A tryptophan at the end of a strand marked the binding site on the target, a DUF559 domain-containing protein. Around it lay acidic side chains, several arginines and a helix bearing an exposed isoleucine. All structures and outcomes described here were computed, and none was measured in the laboratory.

The target sequence was: MHIKWIRARRLRNEGTDAERRLWHYLRQRQLAGHKFRRQYPLAGYIVDFVCVPARLVIELDGGQHLDAIDYDRRRTEVLGREGYRVLRFWNDEVLLRTEDVVGEIFRVLEERSRA

The starting design, a minibinder of 73 residues, was: QPPSAEAEEEFLREVAAARSDPNATYNRAMELYVRNPGGENAAALKRLLEASQRELGRIQREADREYDRLFGQ

Predicted starting complex, target first:
Amino acid sequence: MHIKWIRARRLRNEGTDAERRLWHYLRQRQLAGHKFRRQYPLAGYIVDFVCVPARLVIELDGGQHLDAIDYDRRRTEVLGREGYRVLRFWNDEVLLRTEDVVGEIFRVLEERSRA
Amino acid sequence: QPPSAEAEEEFLREVAAARSDPNATYNRAMELYVRNPGGENAAALKRLLEASQRELGRIQREADREYDRLFGQ
């Protein structure tokens, strides 16, 4: 068992969540000047994070839905019709591999900004 | 516009070559699946979504078990 996974479990049990961790890196245009909003109403959903100019939605998932794939598919379809790309990260990945998650978000932001 | 089927096939080859991270795999497979749900790769993409989700759940359950072993919960 990797020690980082054990630390992630402890953080969940102590009330620390992935949303607060990720927001620390996204807020105040910290990620290459891109403005993120959280808990943002979009296309009939409330999305966890969005960068409107890049049309990028970030969703954090606790992995608790039995039919999560079908739910995720419908949500991704609806947001996609509005031009938004959706990235999903599992809460433990955000807590365990924060730098990798932020790096992936940055790469996608840069890709969409060139378009 | 890049052709959907070609992008799907390239992704499937990359996963087969062990360039897989289950979270990244889930994200890319979902994107491709939604863009072309009637395509010839849709069944393979859905199976990959299911496998990635199972692997992420397995990782979480193992971490929970190890935490409980170490801290007596």
């Amino acid at each position: 068992m990797h020690i980082k996974w054990i630390r992630a479990r402890r953080l969940r049990n102590e009330g620390t969540d992935a949303e607060r961790r990720l927001w620390h890196y996204l807020r105040q245009r910290q990620l290459a000047g891109h403005k993120f909003r959280r808990q943002y109403p979009l296309a009939g959903y409330i999305v966890d994070f969005v960068c409107v100019p890049a049309r990028l939605v970030i969703e954090l998932d606790g992995g608790q839905h039995l039919d999560a794939i079908d739910y995720d598919r419908r949500r991704t379809e609806v947001l996609g019709r509005e031009g938004y790309r959706v990235l999903r990260f599992w809460n433990d990945e955000v807590l365990l591999r924060t730098e990798d998650v932020v790096g992936e978000i940055f790469r996608v932001l840069e890709e969409r900004s060139r378009a | 516009q890049p052709p959907s089927a070609e992008a799907e096939e390239e992704f499937l080859r990359e996963v087969a070559a062990a360039r897989s991270d289950p979270n990244a795999t889930y994200n890319r497979a979902m994107e491709l699946y939604v863009r072309n749900p009637g395509g010839e790769n849709a069944a393979a993409l859905k199976r990959l979504l299911e496998a990635s989700q199972r692997e992420l759940g397995r990782i979480q359950r193992e971490a929970d078990r190890e935490y409980d072993r170490l801290f007596g919960q």

The binder met the target through its second and third helices. From the second, Asn23 and Asn27 hydrogen-bonded to the backbone of the strand carrying target Trp90, while Tyr26, Met30, Tyr33 and Val34 lay along the target helix spanning Ile69 to Glu77. From the third, Leu49, Glu50 and Gln53 gathered around target Ile69, and Leu56 rested on Trp90. Each round introduced mutations into the best binder so far, termed the parent sequence, and was judged against it.

In round 1, Met30Thr with Glu66Met gave a far poorer predicted binder. Binder Met30 had lain against target Ile69, Asp72, Arg73 and Thr76, whereas Glu66, in the third helix, had no stable contact. The variant could not be placed reliably on the target. A short, branched threonine probably could not cover the same surface as methionine, although the two mutations were not separated.

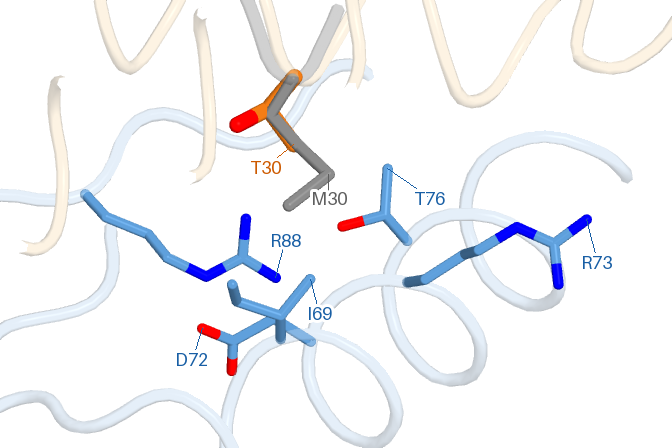
Binder mutation Met30Thr, with the old side chain in gray, the new one in orange, and target Ile69, Asp72, Arg73, Thr76 and Arg88 in blue. Throughout, dashed lines are the polar contacts of just the one model drawn; the discussion ignores those that don't recur across predictions.

Round 2 introduced Glu31Tyr, and predicted affinity was higher. The glutamate, in the second helix, had formed a salt bridge with target Arg85, and the tyrosine packed against that same residue. An aromatic ring can cover an arginine side chain, which may have been worth more than an ion pair competing with water. Tyr31 was carried forward.

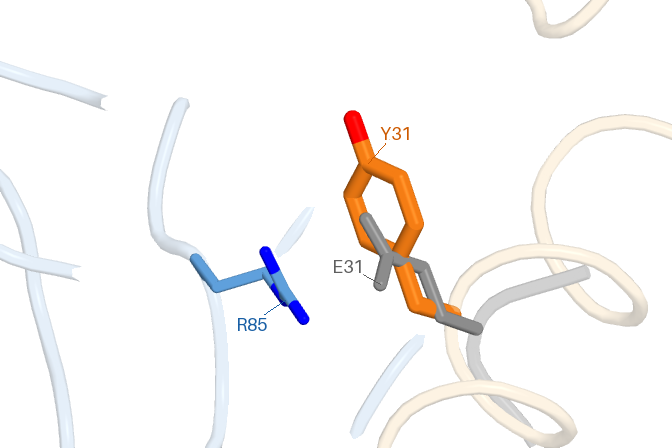
Binder mutation Glu31Tyr beside target Arg85.

The variant of round 3, Met30His with Glu50His, ranked far lower. In the parent sequence, Met30 touched target Asp72, Arg73 and Thr76, and Glu50 leaned on target Ile69. No dependable complex emerged with the histidines. A rigid, polar ring may have been a poor substitute for flexible methionine, but the change at position 50 could also have contributed.

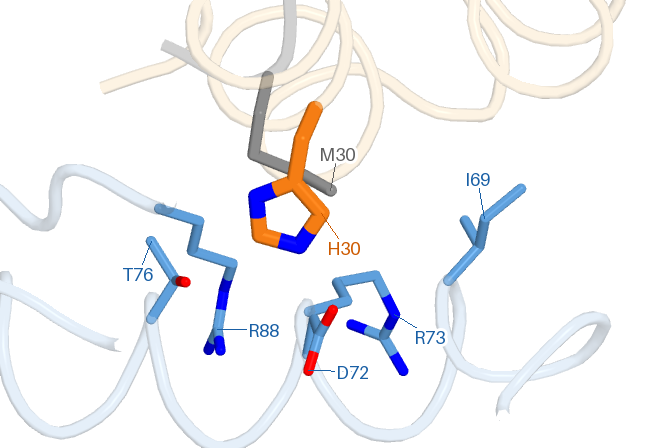
Binder mutation Met30His with target Ile69, Asp72, Arg73, Thr76 and Arg88.

Round 4 combined Gln53Arg and Ile59Arg, and the design was predicted to bind far more tightly. Where Gln53 had simply rested on target Ile69, Arg53 formed salt bridges with target Asp61 and Asp72 and lay against Ala68 and Trp90. Farther along the third helix, Ile59 had lacked a steady partner, but Arg59 paired with target Glu93, despite also touching the positively charged target Arg97. The binder shifted, and its Asn23 no longer packed against Glu93. Long cationic side chains appeared to suit the carboxylates around the tryptophan, although neither mutation could be credited alone. Both entered the parent sequence.

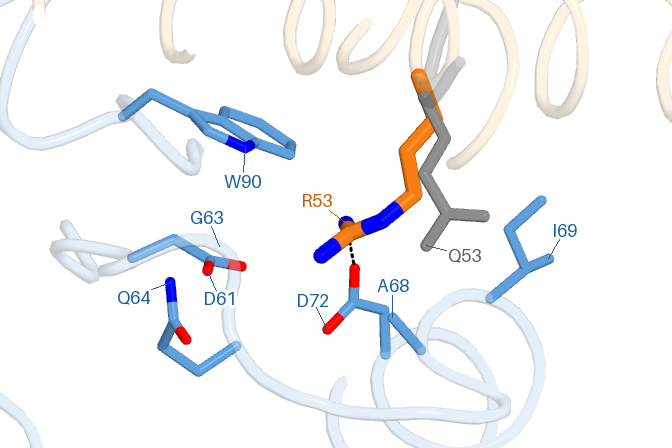
Binder mutation Gln53Arg among target Asp61, Gly63, Gln64, Ala68, Ile69, Asp72 and Trp90.

With Asp64Asn and Asp68Arg in round 5, predicted affinity was much lower. These aspartates, late in the third helix, had formed salt bridges with target Arg10 and Arg7, respectively, and neither replacement held a lasting contact. Binder Tyr67 also left target Arg10 and touched Ala8. Removing both negative charges together may have spoiled the match with this basic stretch of the target, without either being essential individually.

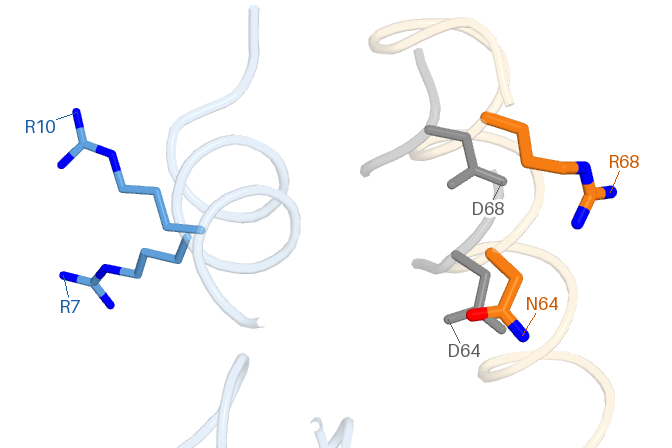
Binder mutations Asp64Asn and Asp68Arg with target Arg7 and Arg10.

Round 6 paired Arg28Trp with Asp68Ile and produced a far poorer predicted binder. Arg28, in the second helix, had been close to the like charge of target Arg107, while Asp68 had paired with target Arg7. Any relief of repulsion was evidently insufficient, since the variant had no trustworthy binding position. The contacts did not establish whether the bulky tryptophan, the isoleucine or their combination was responsible.

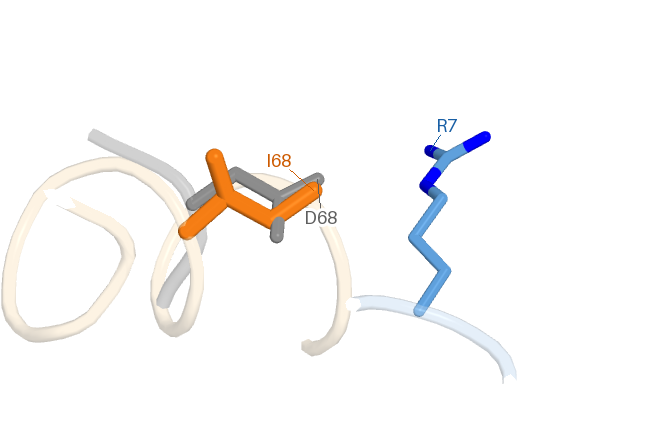
Binder mutation Asp68Ile near target Arg7, with the variant laid onto the pose of the parent sequence.

Tyr33Phe, in round 7, left predicted affinity about the same. Either ring packed against target Arg73, and binder Arg53 picked up a contact with target Ile69. The hydroxyl therefore seemed to add little at this position. The parent sequence kept its tyrosine.

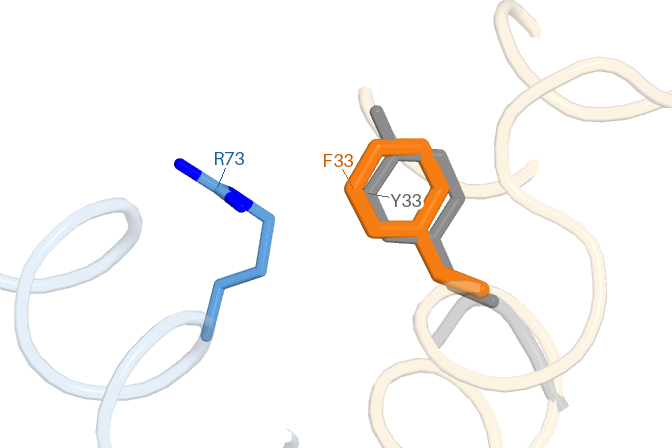
Binder mutation Tyr33Phe beside target Arg73.

In round 8, the design carrying Met30Gln and Leu49Phe was predicted to bind more weakly. Gln30 only grazed target Asp72, Arg73 and Thr76, where methionine had packed, and Phe49 scarcely met target Ile69 despite being larger than leucine. Binder Tyr26 and Val34 lost their packing against target Ile69 and Arg73, respectively, and binder Lys46 came near the like charge of Arg73. Although Arg53 gained contact with Ile69, the pattern suggested a looser fit along the target helix.

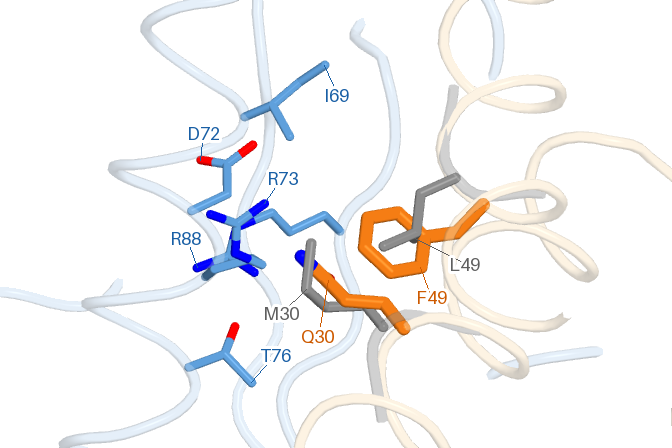
Binder mutations Met30Gln and Leu49Phe with target Ile69, Asp72, Arg73, Thr76 and Arg88.

Asp21Thr and Arg59Glu followed in round 9, and the variant ranked far lower. Asp21, in a binder loop, had sat near the like charge of target Glu93, the salt-bridge partner of Arg59. The new complex could not be modelled with confidence. Charge reversal at position 59 plausibly turned attraction to Glu93 into repulsion, though a cost from the loop mutation could not be excluded.

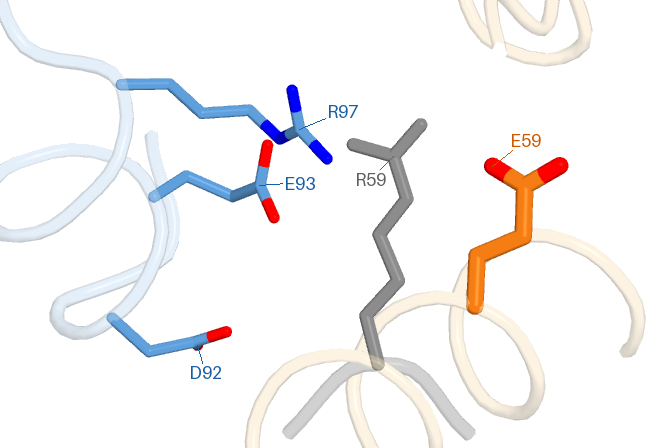
Binder mutation Arg59Glu with target Asp92, Glu93 and Arg97, the variant being overlaid on the pose of the parent sequence.

Round 10 brought Ala24Val and Gly57Asp, which made a better predicted binder. In the second helix, valine packed against target Glu104, which alanine had hardly reached. In the third, Asp57 hydrogen-bonded to target Trp90 where glycine had made no steady contact, although it lay near the negative charge of target Asp61. Binder Gln60 also exchanged a hydrogen bond to the backbone of target Gly62 for bonds to Glu14 and the backbone of Asp92. Fuller packing, new hydrogen bonds and replacement of a flexible helical glycine might each have helped. Both mutations were carried forward.

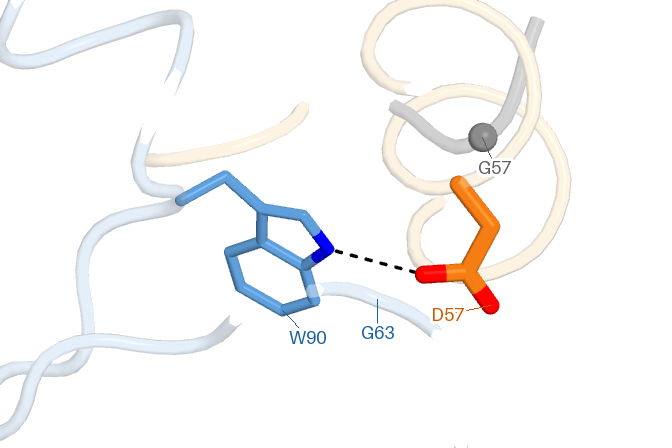
Binder mutation Gly57Asp with target Gly63 and Trp90.

After Tyr26Val in round 11, the design was predicted to bind far worse. The tyrosine had packed against target Ile69 and Trp90 while hydrogen-bonding to Asp72, linking the helix and strand of the site. With valine, no convincing arrangement of the complex was found. This isolated mutation suggested a strong dependence on tyrosine, whose reach and hydroxyl valine both lacks.

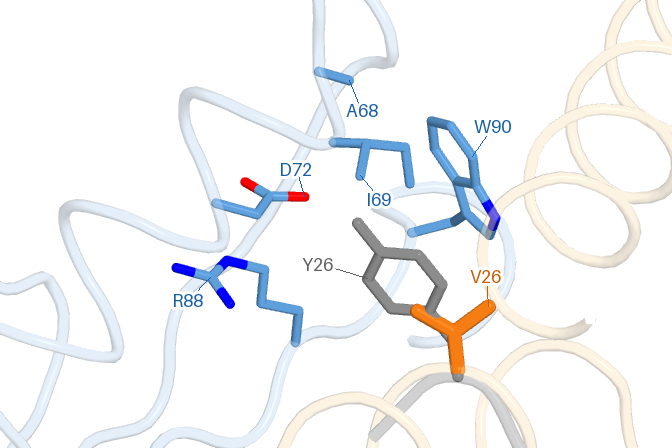
Binder mutation Tyr26Val among target Ala68, Ile69, Asp72, Arg88 and Trp90.

Round 12 tested Asp64Asn alone, and the variant ranked about level with the parent sequence. Asp64 had paired with target Arg10 but also lay near target Glu14, whereas asparagine merely brushed Glu14. Losing an attraction and a repulsion together may have roughly balanced out. Asp64 was retained.

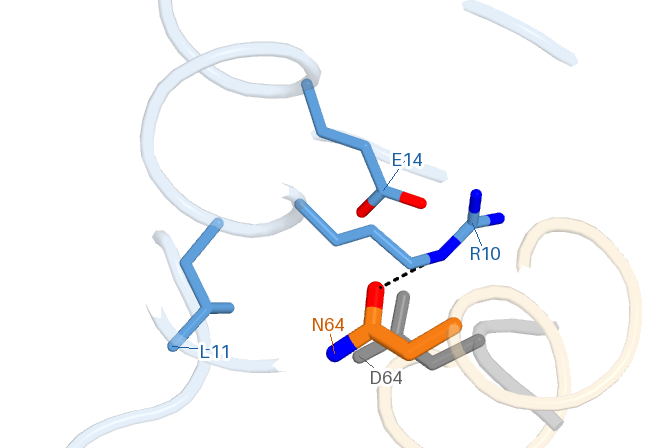
Binder mutation Asp64Asn with target Arg10, Leu11 and Glu14.

In round 13, Asp68Arg on its own left predicted affinity essentially unchanged. By this stage Asp68 made only glancing contact with target Arg7, so there was apparently little to lose. Arginine found no steady partner, binder Tyr67 lost its contact with target Arg10, and the mutation was not kept. Each half of round 5 was thus tolerated singly, which could reflect either a cost specific to the pair or the intervening change in the parent sequence.

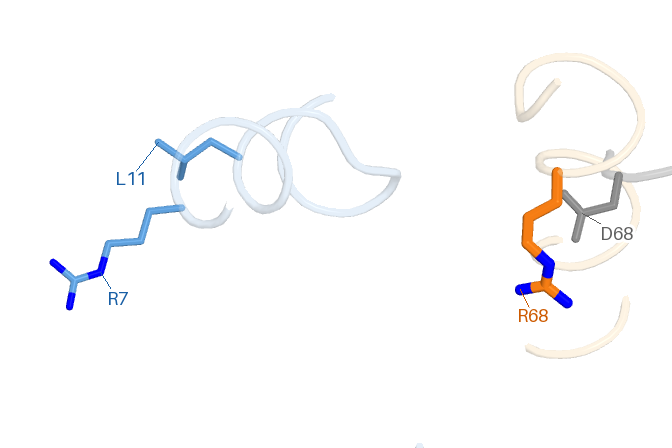
Binder mutation Asp68Arg with target Arg7 and Leu11.

Leu56Arg with Asp64Glu, in round 14, gave much lower predicted affinity. Arg56 preserved the leucine's packing against target Trp90 and Glu93 and added a salt bridge to Asp92. However, Glu64 lost the pairing with target Arg10 and only skimmed Arg7, binder Asp57 lost its hydrogen bond to Trp90, and Arg53 left target Ala68. Disturbance around the tryptophan may have outweighed the new ion pair, although the contacts did not fully explain so large a decline.

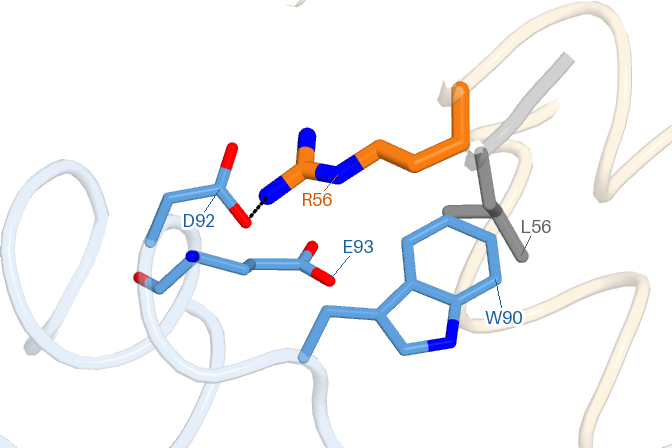
Binder mutation Leu56Arg with target Trp90, Asp92 and Glu93.

Round 15 joined Gly38Thr to Tyr67Leu, and the result was predicted to bind far more weakly. Position 38, in a binder loop, had no stable target contact in either form. Tyr67 had rested on target Ile6 and Arg10, whereas leucine met Ile3 and Arg7. The binder moved, gaining interactions with target Asp92 and Glu93 but losing the packing of its Tyr26, Asn27 and Glu50 against target Trp90, Arg88 and Ile69, respectively. Either a stiffer loop or loss of the aromatic ring could have displaced it.

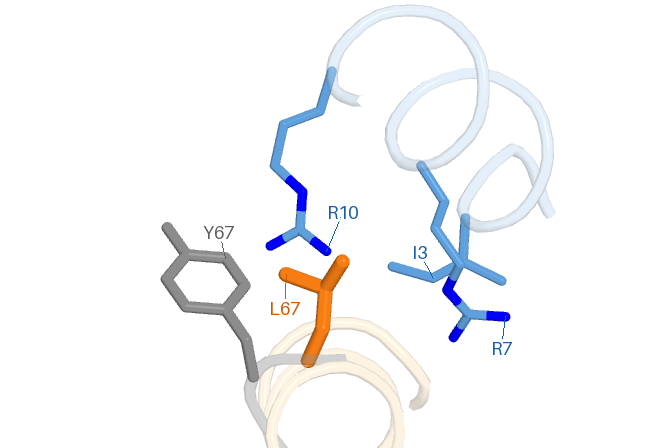
Binder mutation Tyr67Leu with target Ile3, Arg7 and Arg10, the old binder being laid onto the new pose.

With Glu50Ala and Gly72Arg, round 16 yielded a comparable predicted binder. Alanine kept only a trace of the glutamate's contact with target Ile69. Near the binder's C terminus, Gly72 had grazed target Ile3, and arginine made no persistent contact. Neither original contact seemed to carry much weight, and the parent sequence stood.

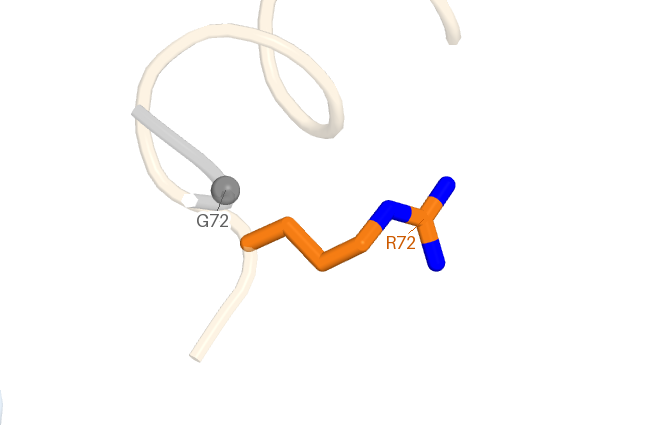
Binder mutation Gly72Arg, with the old binder laid onto the new pose and no target residue near enough to be drawn.

In round 17, Asp57Met with Tyr67Gln ranked far lower. Methionine lay against target Trp90 in place of the aspartate's hydrogen bond. Gln67 left the tyrosine's site at target Ile6 and Arg10 for a different helix, hydrogen-bonding to Asp70 and touching Arg73. As the binder shifted, its Gln60 lost the bonds to target Glu14 and Asp92. Both variants lacking Tyr67 had moved, suggesting a role in positioning the helix, but each carried a second mutation.

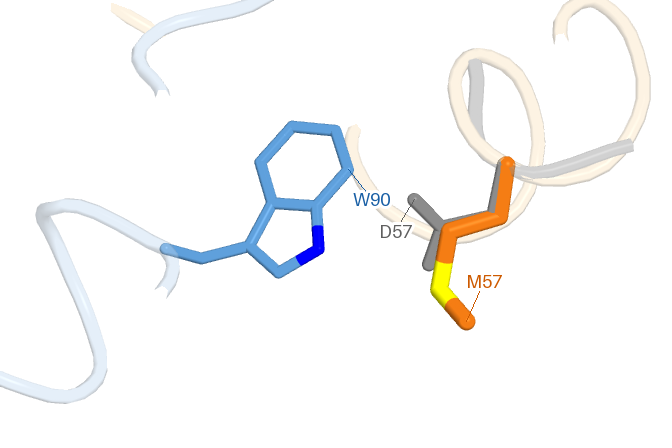
Binder mutation Asp57Met beside target Trp90, with the old binder overlaid on the new pose.

Round 18 introduced Tyr26Phe and Leu49Ala, and predicted affinity was far lower. Both original residues had packed against target Ile69, with Tyr26 also engaging Trp90 and Asp72. The variant had no reliably modelled position. Phenylalanine cannot supply the hydrogen bond to Asp72, and alanine offers much less nonpolar surface than leucine, so either loss or both could have accounted for the result.

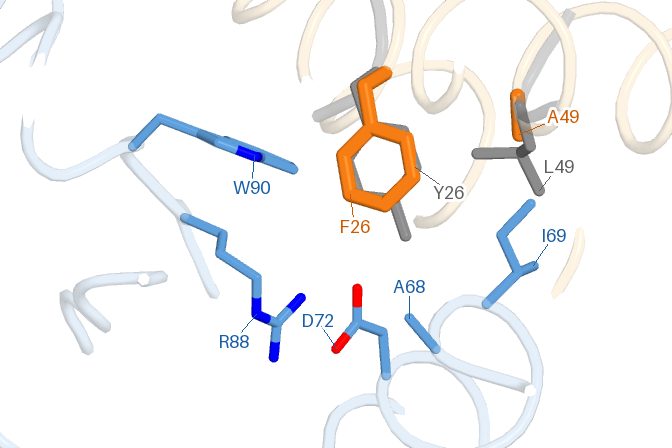
Binder mutations Tyr26Phe and Leu49Ala with target Ala68, Ile69, Asp72, Arg88 and Trp90, the variant being laid onto the pose of the parent sequence.

The best design overall was that of round 10, carrying Ala24Val, Glu31Tyr, Gln53Arg, Gly57Asp and Ile59Arg. It was predicted to bind far better than the starting design, and its interface was modelled with confidence.

Its sequence was: QPPSAEAEEEFLREVAAARSDPNVTYNRAMYLYVRNPGGENAAALKRLLEASRRELDRRQREADREYDRLFGQ

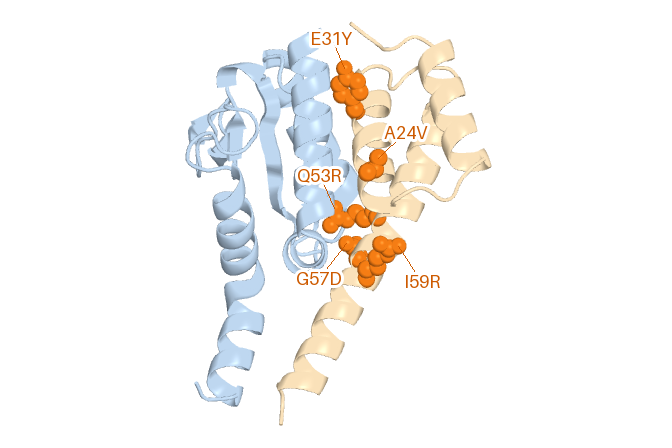
The whole final complex, with the target in pale blue, the binder in pale orange and the side chains that differ from the start as orange spheres.

Taken together, the predictions favored a binder that combined close packing around target Ile69 and Trp90 with positive charge directed at nearby carboxylates. The clearest single requirement was tyrosine at binder position 26, touching both residues and bonding to target Asp72. Methionine at 30 and leucine at 49 and 56 also appeared preferable, though only from paired mutations, while Asn23 and Asn27 bonded to the target strand's backbone and were never varied. The largest predicted gain came jointly from arginines at 53 and 59, facing target Asp61, Asp72 and Glu93. Further gains came from tyrosine at 31 against target Arg85, and from valine at 24 together with aspartate at 57.

The predictions tolerated phenylalanine at binder position 33, alanine at 50 with arginine at 72, and loss of the acid at either 64 or 68 alone. They disfavored designs that shortened Tyr26, put a polar residue at 30, reversed the charge at 59, replaced Tyr67 or removed both of those acids at once. A new salt bridge did not by itself ensure higher predicted affinity, and seemed useful only where the surrounding packing and hydrogen bonds largely survived.